The target was a CAT RNA binding domain-containing protein from Holdemanella biformis, possibly a single domain of it, and the binder was a nanobody.

Target sequence: MIYRYIKTINNNAIVASDKNKHEVVIMGKAIGVKCNRILGARIDNELIERVFVSNNNQNYVEAIIEKIPYNMFKVVELVIKQAEQDLNTKFKDAIYLALVDHIYFSYKTH

Starting nanobody: EVQLVESGGGVVQPGGSLRLSCVASRITFGLLIMAWYRQTPGNQRDWLATIFESGNTYYADSVKGRFTVSRDNAKNTVYLQMNSLRPEDTALYYCRDQIREYWGQGTLVTVSS

The two are predicted to dock like this:
């Protein structure tokens, strides 16, 4: 996949465009620091851990990523991948984000 | 599948307040992620606020501090309290179920003298 840099959200997340000019949110360890932060620069696929596909409304994904620690996303990623294998299915990004929020809220209140 | 009905729109003067409601029906599980958007003619729908089942909320910078999203799970209803309204808040307001990817029909808000 070819993604081109638009802006940095934080150390572990950026906004990029795909080949069809749709904006996506990309998470990856240190991607906000390690990528070429020049508008339109190609993102090295080895930095990409997860892509959140949105149709120009990715601002809520950005808001969530700014609020919740990166390690929480990593923990949930492991849980989701195991569940997808066990159920032989792919979960929507919204379900992944709902789980991230649920676990983070539970962690904060205990 | 899910049916979403927005209400509470109307005409209000600048500086006024309105409370929008979004009632969900035909659901088999809870409203996990609900959001409010608005649309002006000729433009895409702009995200405003999101509320998770947990009660956690997220806001666009343009409405932070003025708009509050809340929910009543017993009524399958999500609210948008809009305070300090400005003429640029004039739009058609939609609720969306982010999991089911369903839109309501919209409710019109007009902020004008």

All structures here were computed, and every statement about binding is a prediction drawn from a modeled interface, not a measurement. Residues are numbered sequentially along each chain, not by an antibody scheme, and edits always refer to the binder.

The starting design sat on a largely helical face of the target. In CDR2, F52 packed on target I64, A98 and D101, while Y58 lay against target A63, I64 and K67. Binder S54 and N56 both hydrogen-bonded to target D101, S54 also touched target F105, and the backbone of binder T57 bonded to target K67. I33 in CDR1 rested on target A94 and A98, and framework W47 covered target N59, Y60 and A63. In CDR3, Q98 packed on target Y60, and I99 met target A94 and I95 while its backbone bonded to target K92.

## Round 1

N56S/I99V scored above the starting design and became the running best. Serine kept the hydrogen bond to target D101, though without asparagine's packing. Valine retained the backbone bond to target K92 and the contacts with A94 and I95. Smaller side chains thus did much the same work, but the contacts did not reveal the source of the gain.

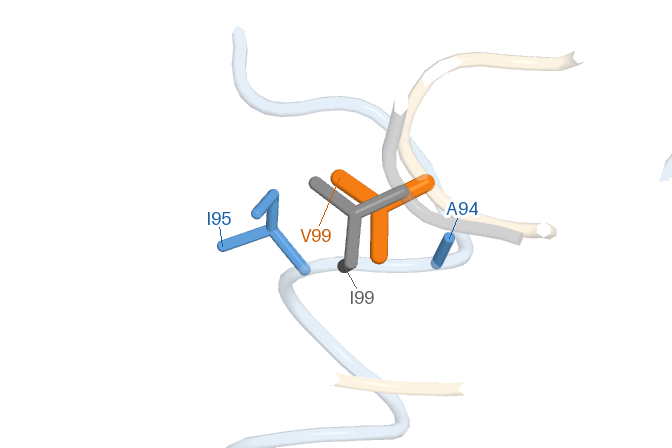
I99V beside target A94 and I95, with the old side chain gray, the new one orange and target residues blue. Here and below, any dashes link polar atoms that lie close in one sampled model; some don't hold up in repeat predictions, and the text doesn't count them.

## Round 2

Y58M was strongly disfavored by the calculation. Tyrosine had lain across target A63, I64 and K67, and with methionine the binder found no reliable placement. A flexible chain probably could not replace the broad, rigid surface of the ring.

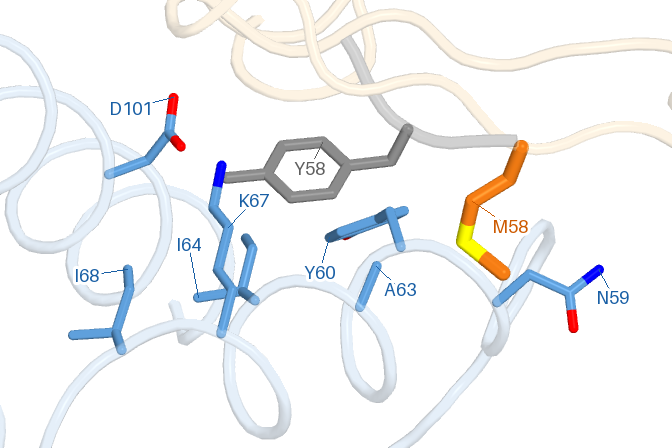
Y58M near target A63, I64, K67 and their neighbors.

## Round 3

S54Y/V99L was predicted to diminish binding. Tyrosine packed on target H102 and F105 but gave up serine's hydrogen bond to D101. Leucine kept its hold on target K92 and I95 while losing A94. Either loss could have mattered, and neither edit was kept.

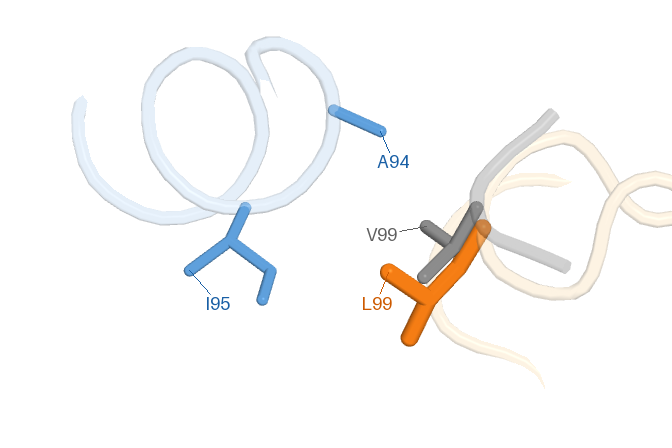
V99L next to target A94 and I95.

## Round 4

F52Q/V99A scored far below the running best, and the model could not settle on a complex. Glutamine replaced the ring that had packed on target I64, A98 and D101, while alanine shortened the side chain facing target A94 and I95. Both edits removed hydrophobic surface, a plausible shared cause.

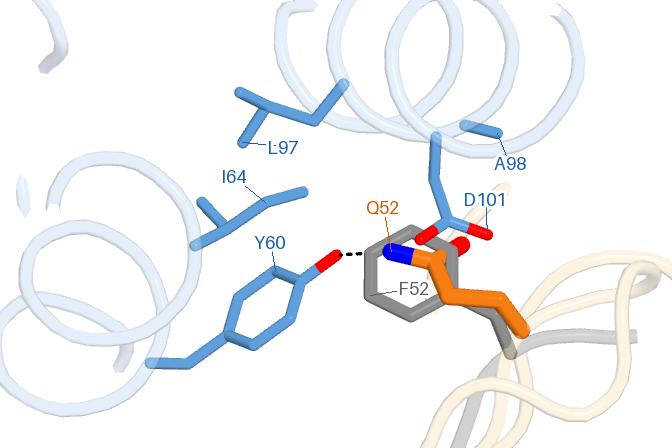
F52Q among target Y60, I64, L97, A98 and D101.

## Round 5

S54N/S56G was expected to reduce affinity sharply. Both serines had hydrogen-bonded to target D101, and the variant had no dependable binding mode. Glycine has no side chain to offer the carboxylate and may also have loosened CDR2, though its effect could not be separated from asparagine's.

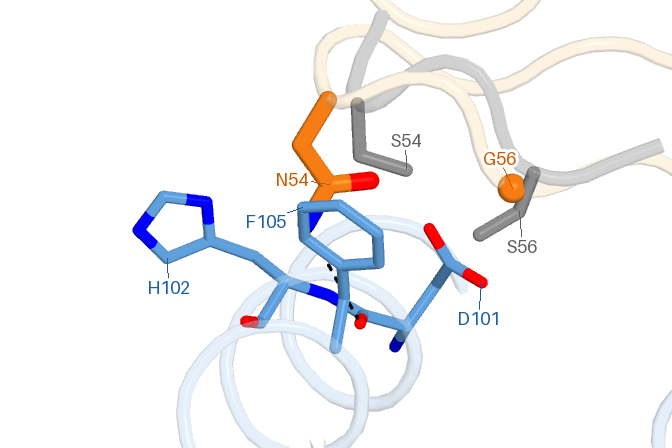
S54N/S56G facing target D101, H102 and F105.

## Round 6

F52N/Q98R was predicted to destabilize the complex severely. The binder adopted a different pose, giving up the packing of F52 on target I64, A98 and D101 and of Q98 on target Y60. Instead, N52 bonded to the backbone of target E49, and R98 formed a salt bridge with E49 and a hydrogen bond to the target's E46 backbone. These polar links apparently made a poor substitute for the original packing.

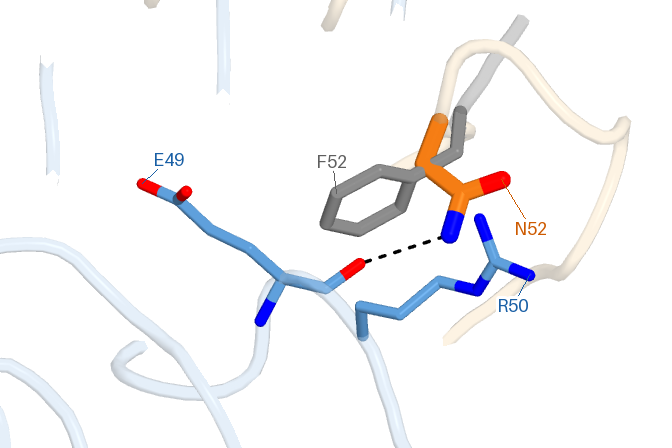
F52N near target E49 and R50, with the old binder laid onto the new pose.

## Round 7

The calculation heavily disfavored F52R/S54I, and no credible docked structure emerged. Arginine put a charge where phenylalanine had met the nonpolar target residues I64 and A98. Isoleucine removed the hydroxyl that had bonded to target D101. The acid lay near position 52, but any attraction to arginine did not rescue the pair.

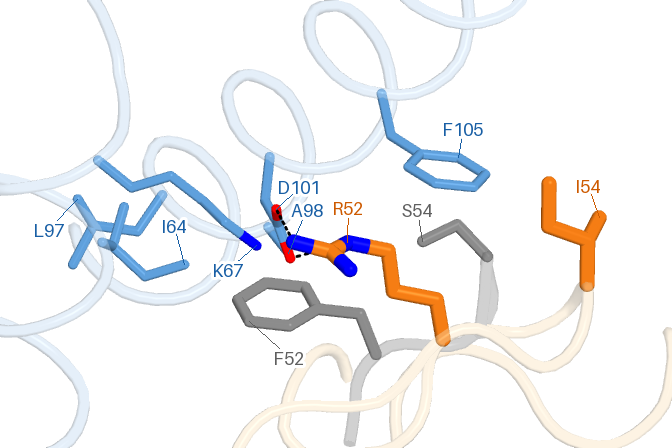
F52R/S54I amid target I64, L97, A98, D101 and F105.

## Round 8

I33M/R100K was predicted to boost binding, and both edits joined the running best. Methionine kept target A94 and exchanged A98 for Y60, while binder F52 gained a contact with target L97. In CDR3, K100 grazed target K92, whereas arginine had made no lasting contact. The longer, unbranched methionine may have fitted the hydrophobic patch better, but it was not tested alone.

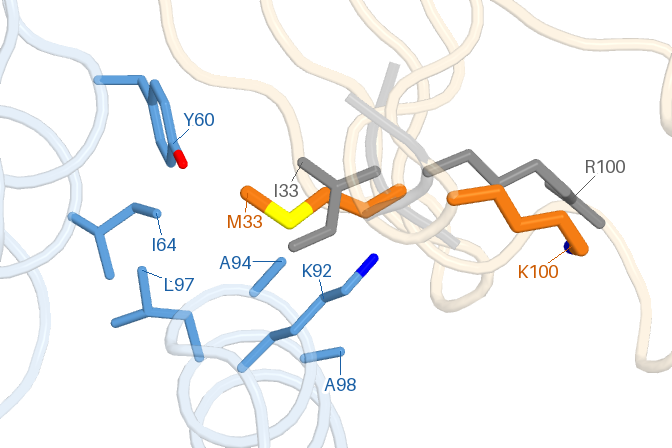
I33M/R100K with target Y60, I64, K92, A94, L97 and A98.

## Round 9

S56D scored below the running best. Aspartate formed a salt bridge with target K67, but it replaced serine's hydrogen bond to target D101 with a like charge. The pose shifted, bringing binder E53 close to that acid too. Binder W47 traded target N59 and A63 for N57, binder F52 picked up target Y60, and binder T57 lost its backbone bond to target K67. Repulsion and rearrangement probably outweighed the salt bridge.

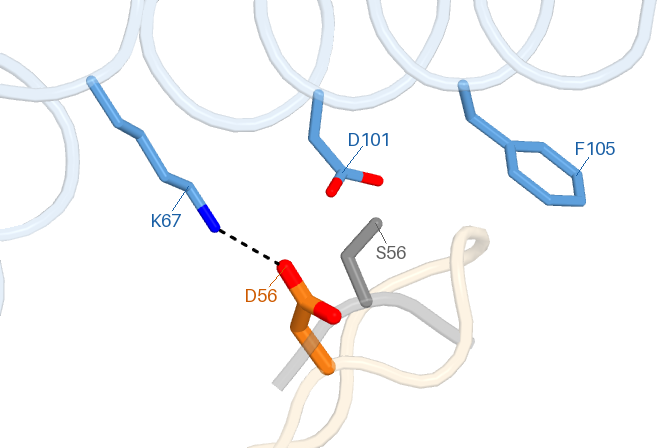
S56D near target K67, D101 and F105.

## Round 10

F52Y/S56L was expected to reduce affinity. Tyrosine kept most of phenylalanine's partners but swapped target A98 for Y60. Leucine, unable to hydrogen-bond to target D101, packed on A63, I64 and K67. As the pose shifted, binder L32 and M33 gained packing around target A98, while binder W47, T57 and Y58 lost contacts with target A63, K67 and I64, respectively. The added hydrophobic contact seemed to come at the expense of the established fit.

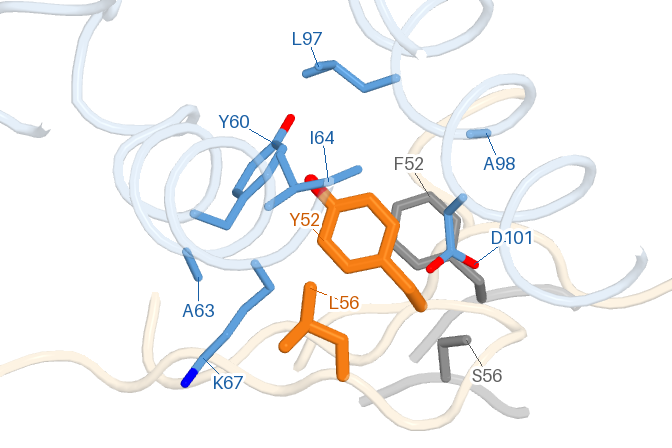
F52Y/S56L among target Y60, A63, I64, K67, A98 and D101.

## Round 11

S54T was predicted to stabilize the complex and was carried forward. Threonine preserved serine's hydrogen bond to target D101 and its contact with F105, and added packing on H102. As this was a single edit, the gain belonged to threonine, most likely because its methyl group added contact while the hydroxyl stayed available to the acid.

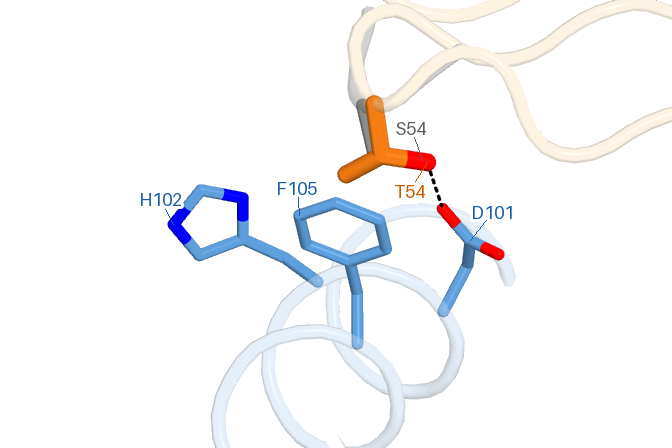
S54T against target D101, H102 and F105.

## Round 12

T54H/E101Y scored well below the running best. Histidine bonded to and packed on target H102 but lost D101 and F105. Binder E101 had only brushed target K92, and its replacement packed on target N55. Binder Y58 gained a hydrogen bond to target D101. However, framework contacts present in the running best disappeared, those of Y37 with target N57 and of Q44 with target N56, so the cost may have extended beyond the edited sites.

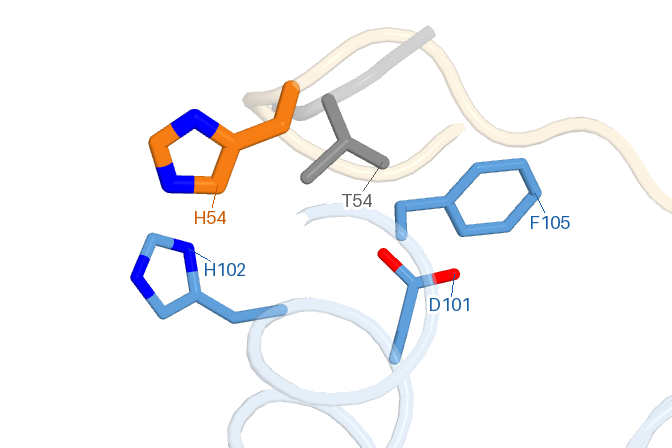
T54H beside target D101, H102 and F105.

## Round 13

T54Y was disfavored by the calculation. The ring packed on target H102 and F105, as threonine had, but made no hydrogen bond to D101. Binder Y58 again bonded to that acid, and framework Y37 and Q44 again let go of target N57 and N56. Tested alone, tyrosine appeared too bulky to serve D101 from this position, which also fitted round 3.

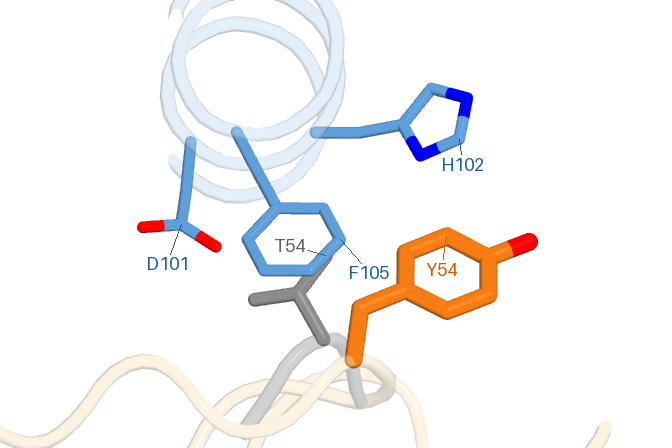
T54Y facing target D101, H102 and F105.

## Round 14

M33P/V99L was predicted to diminish binding substantially. Proline only skimmed target A94 and A98, losing methionine's reach to Y60, and may have constrained CDR1. Leucine kept the backbone bond and packed on target K92 and I95, but again missed A94. Binder W47 gained target Q58, while the framework links to target N56 and N57 were lost. Together the edits left target A94 poorly covered, a possible reason for the drop.

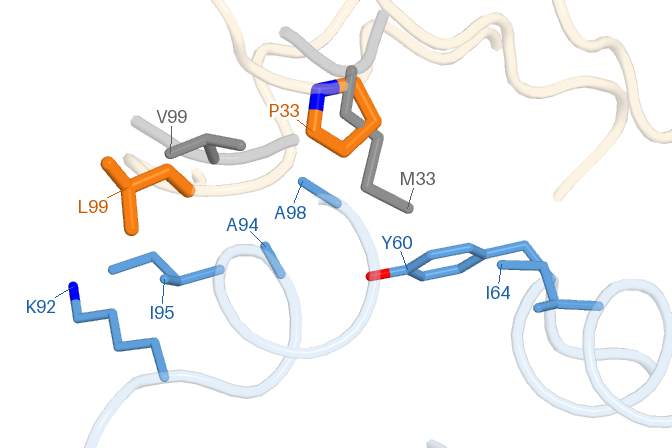
M33P/V99L around target Y60, K92, A94, I95 and A98.

## Round 15

T54N/S56F was expected to reduce affinity greatly. Asparagine still hydrogen-bonded to target D101 but lacked threonine's packing on H102 and F105. Phenylalanine reached target F105 at the price of serine's bond to D101. Binder Y58 bonded to the acid and binder W103 touched target N56, while framework Y37 and Q44 lost their partners. Simply having donors on target D101 was evidently not enough.

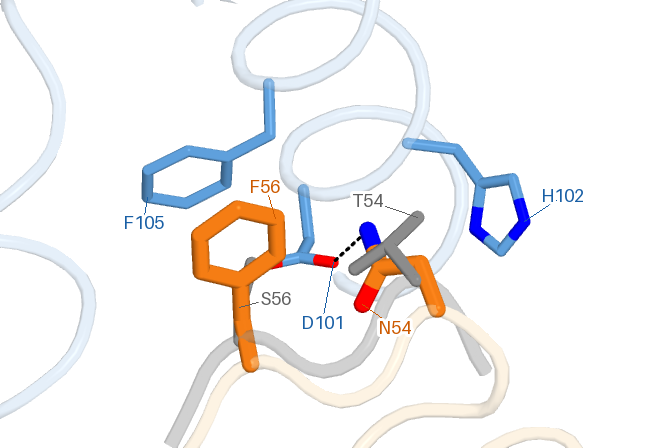
T54N/S56F near target D101, H102 and F105.

## Round 16

Y58E was strongly disfavored, leaving the binder without a trustworthy pose. Glutamate might in principle have paired with target K67, but it removed the ring from A63 and I64 and added a negative charge not far from D101. Since neutral methionine had also fared badly, loss of the ring was the simpler explanation.

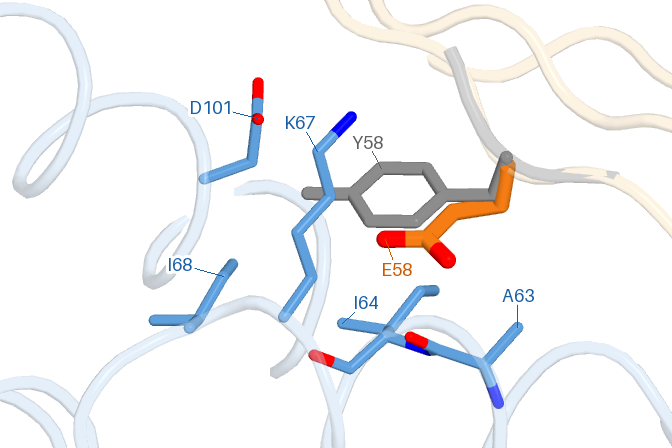
Y58E near target A63, I64, K67, I68 and D101, with the variant laid onto the earlier pose.

## Round 17

M33R/S56K was predicted to be highly destabilizing, and no convincing complex was obtained. Arginine replaced the methionine that had packed on target Y60 and A94, and lysine replaced the serine bonded to target D101. Burying a charge at position 33 could be costly, and lysine may have been too long or too near target K67.

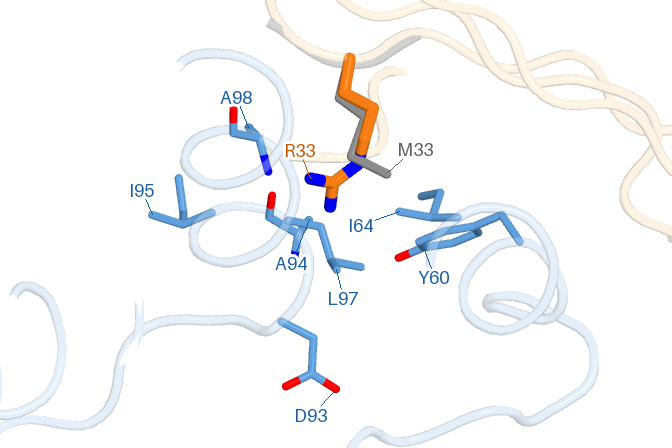
M33R among target Y60, D93, A94, L97 and A98, with the variant laid onto the earlier pose.

## Round 18

F52L/T57I scored far below the running best. Leucine held target A98 and D101 but lost I64 and L97. Binder T57 by now only grazed target K67, and isoleucine made no consistent contact. Binder M33 spread onto target L97 and A98 and binder Y58 bonded to target D101, while framework Y37 lost target N57. Leucine seemed too small to span the patch, although it was not tested alone.

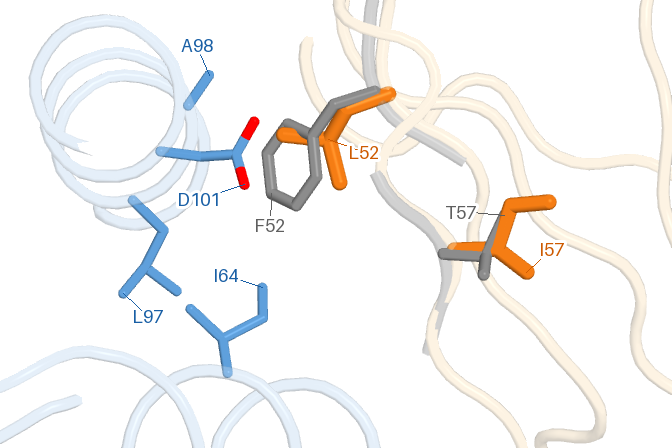
F52L/T57I with target I64, L97, A98 and D101.

## Round 19

F52L/Y58L was predicted to diminish binding drastically, and the binder's position could not be established. The edits removed both aromatic rings that had packed on target I64, which between them also covered A63, K67, L97, A98 and D101. Leucine is hydrophobic too, so shape and surface area probably mattered more than hydrophobicity alone.

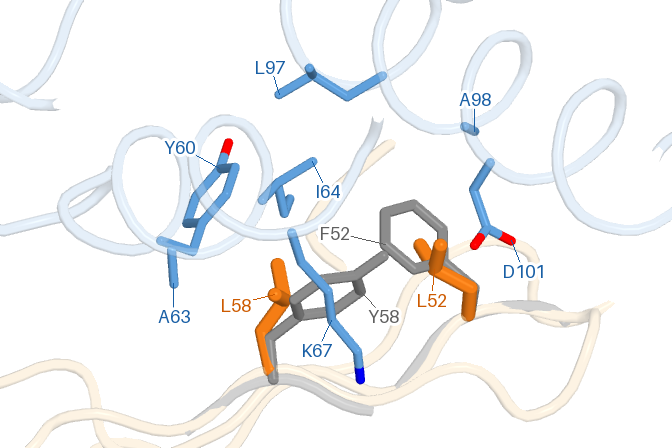
F52L/Y58L around target A63, I64, K67, L97, A98 and D101, with the variant laid onto the earlier pose.

## What the predictions favor on this target

The best design overall came from round 11 and carried I33M/S54T/N56S/I99V/R100K. It scored far above the start, with a confidently modeled interface.

Final nanobody: EVQLVESGGGVVQPGGSLRLSCVASRITFGLLMMAWYRQTPGNQRDWLATIFETGSTYYADSVKGRFTVSRDNAKNTVYLQMNSLRPEDTALYYCRDQVKEYWGQGTLVTVSS

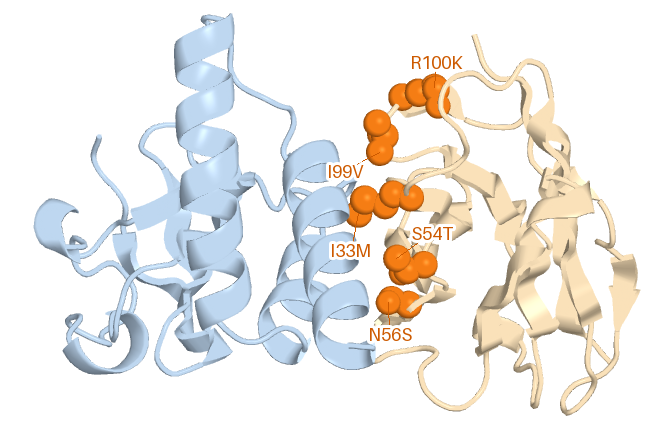
The whole final complex, with the target pale blue, the binder pale orange and the side chains that differ from the start as orange spheres.

The predictions favored an aromatic core in CDR2, with F52 over target I64, L97, A98 and D101, and Y58 over target A63, I64 and K67. Every variant that replaced either scored lower, although only position 58 was tested by single edits. Beside this core, target D101 was best served by small, neutral hydroxyl side chains at binder positions 54 and 56, with T54 also packing on target H102 and F105.

Around target A94, the preferred residues were a flexible hydrophobic M33, reaching target Y60, and a compact V99, touching target I95 while its backbone bonded to target K92. Binder W47 and Q98 completed the packing around target Y60. At the edge, binder Y37 and R96 bonded to the backbone of target N57, and binder Q44 to target N56.

The calculation argued against losing either ring, placing bulky side chains at 54 or 56, and bringing an acid next to target D101. Variants with arginine or proline at 33, or leucine or alanine at 99, also scored lower, though always alongside another edit. New salt bridges and extra packing were not favored when they displaced the existing fit.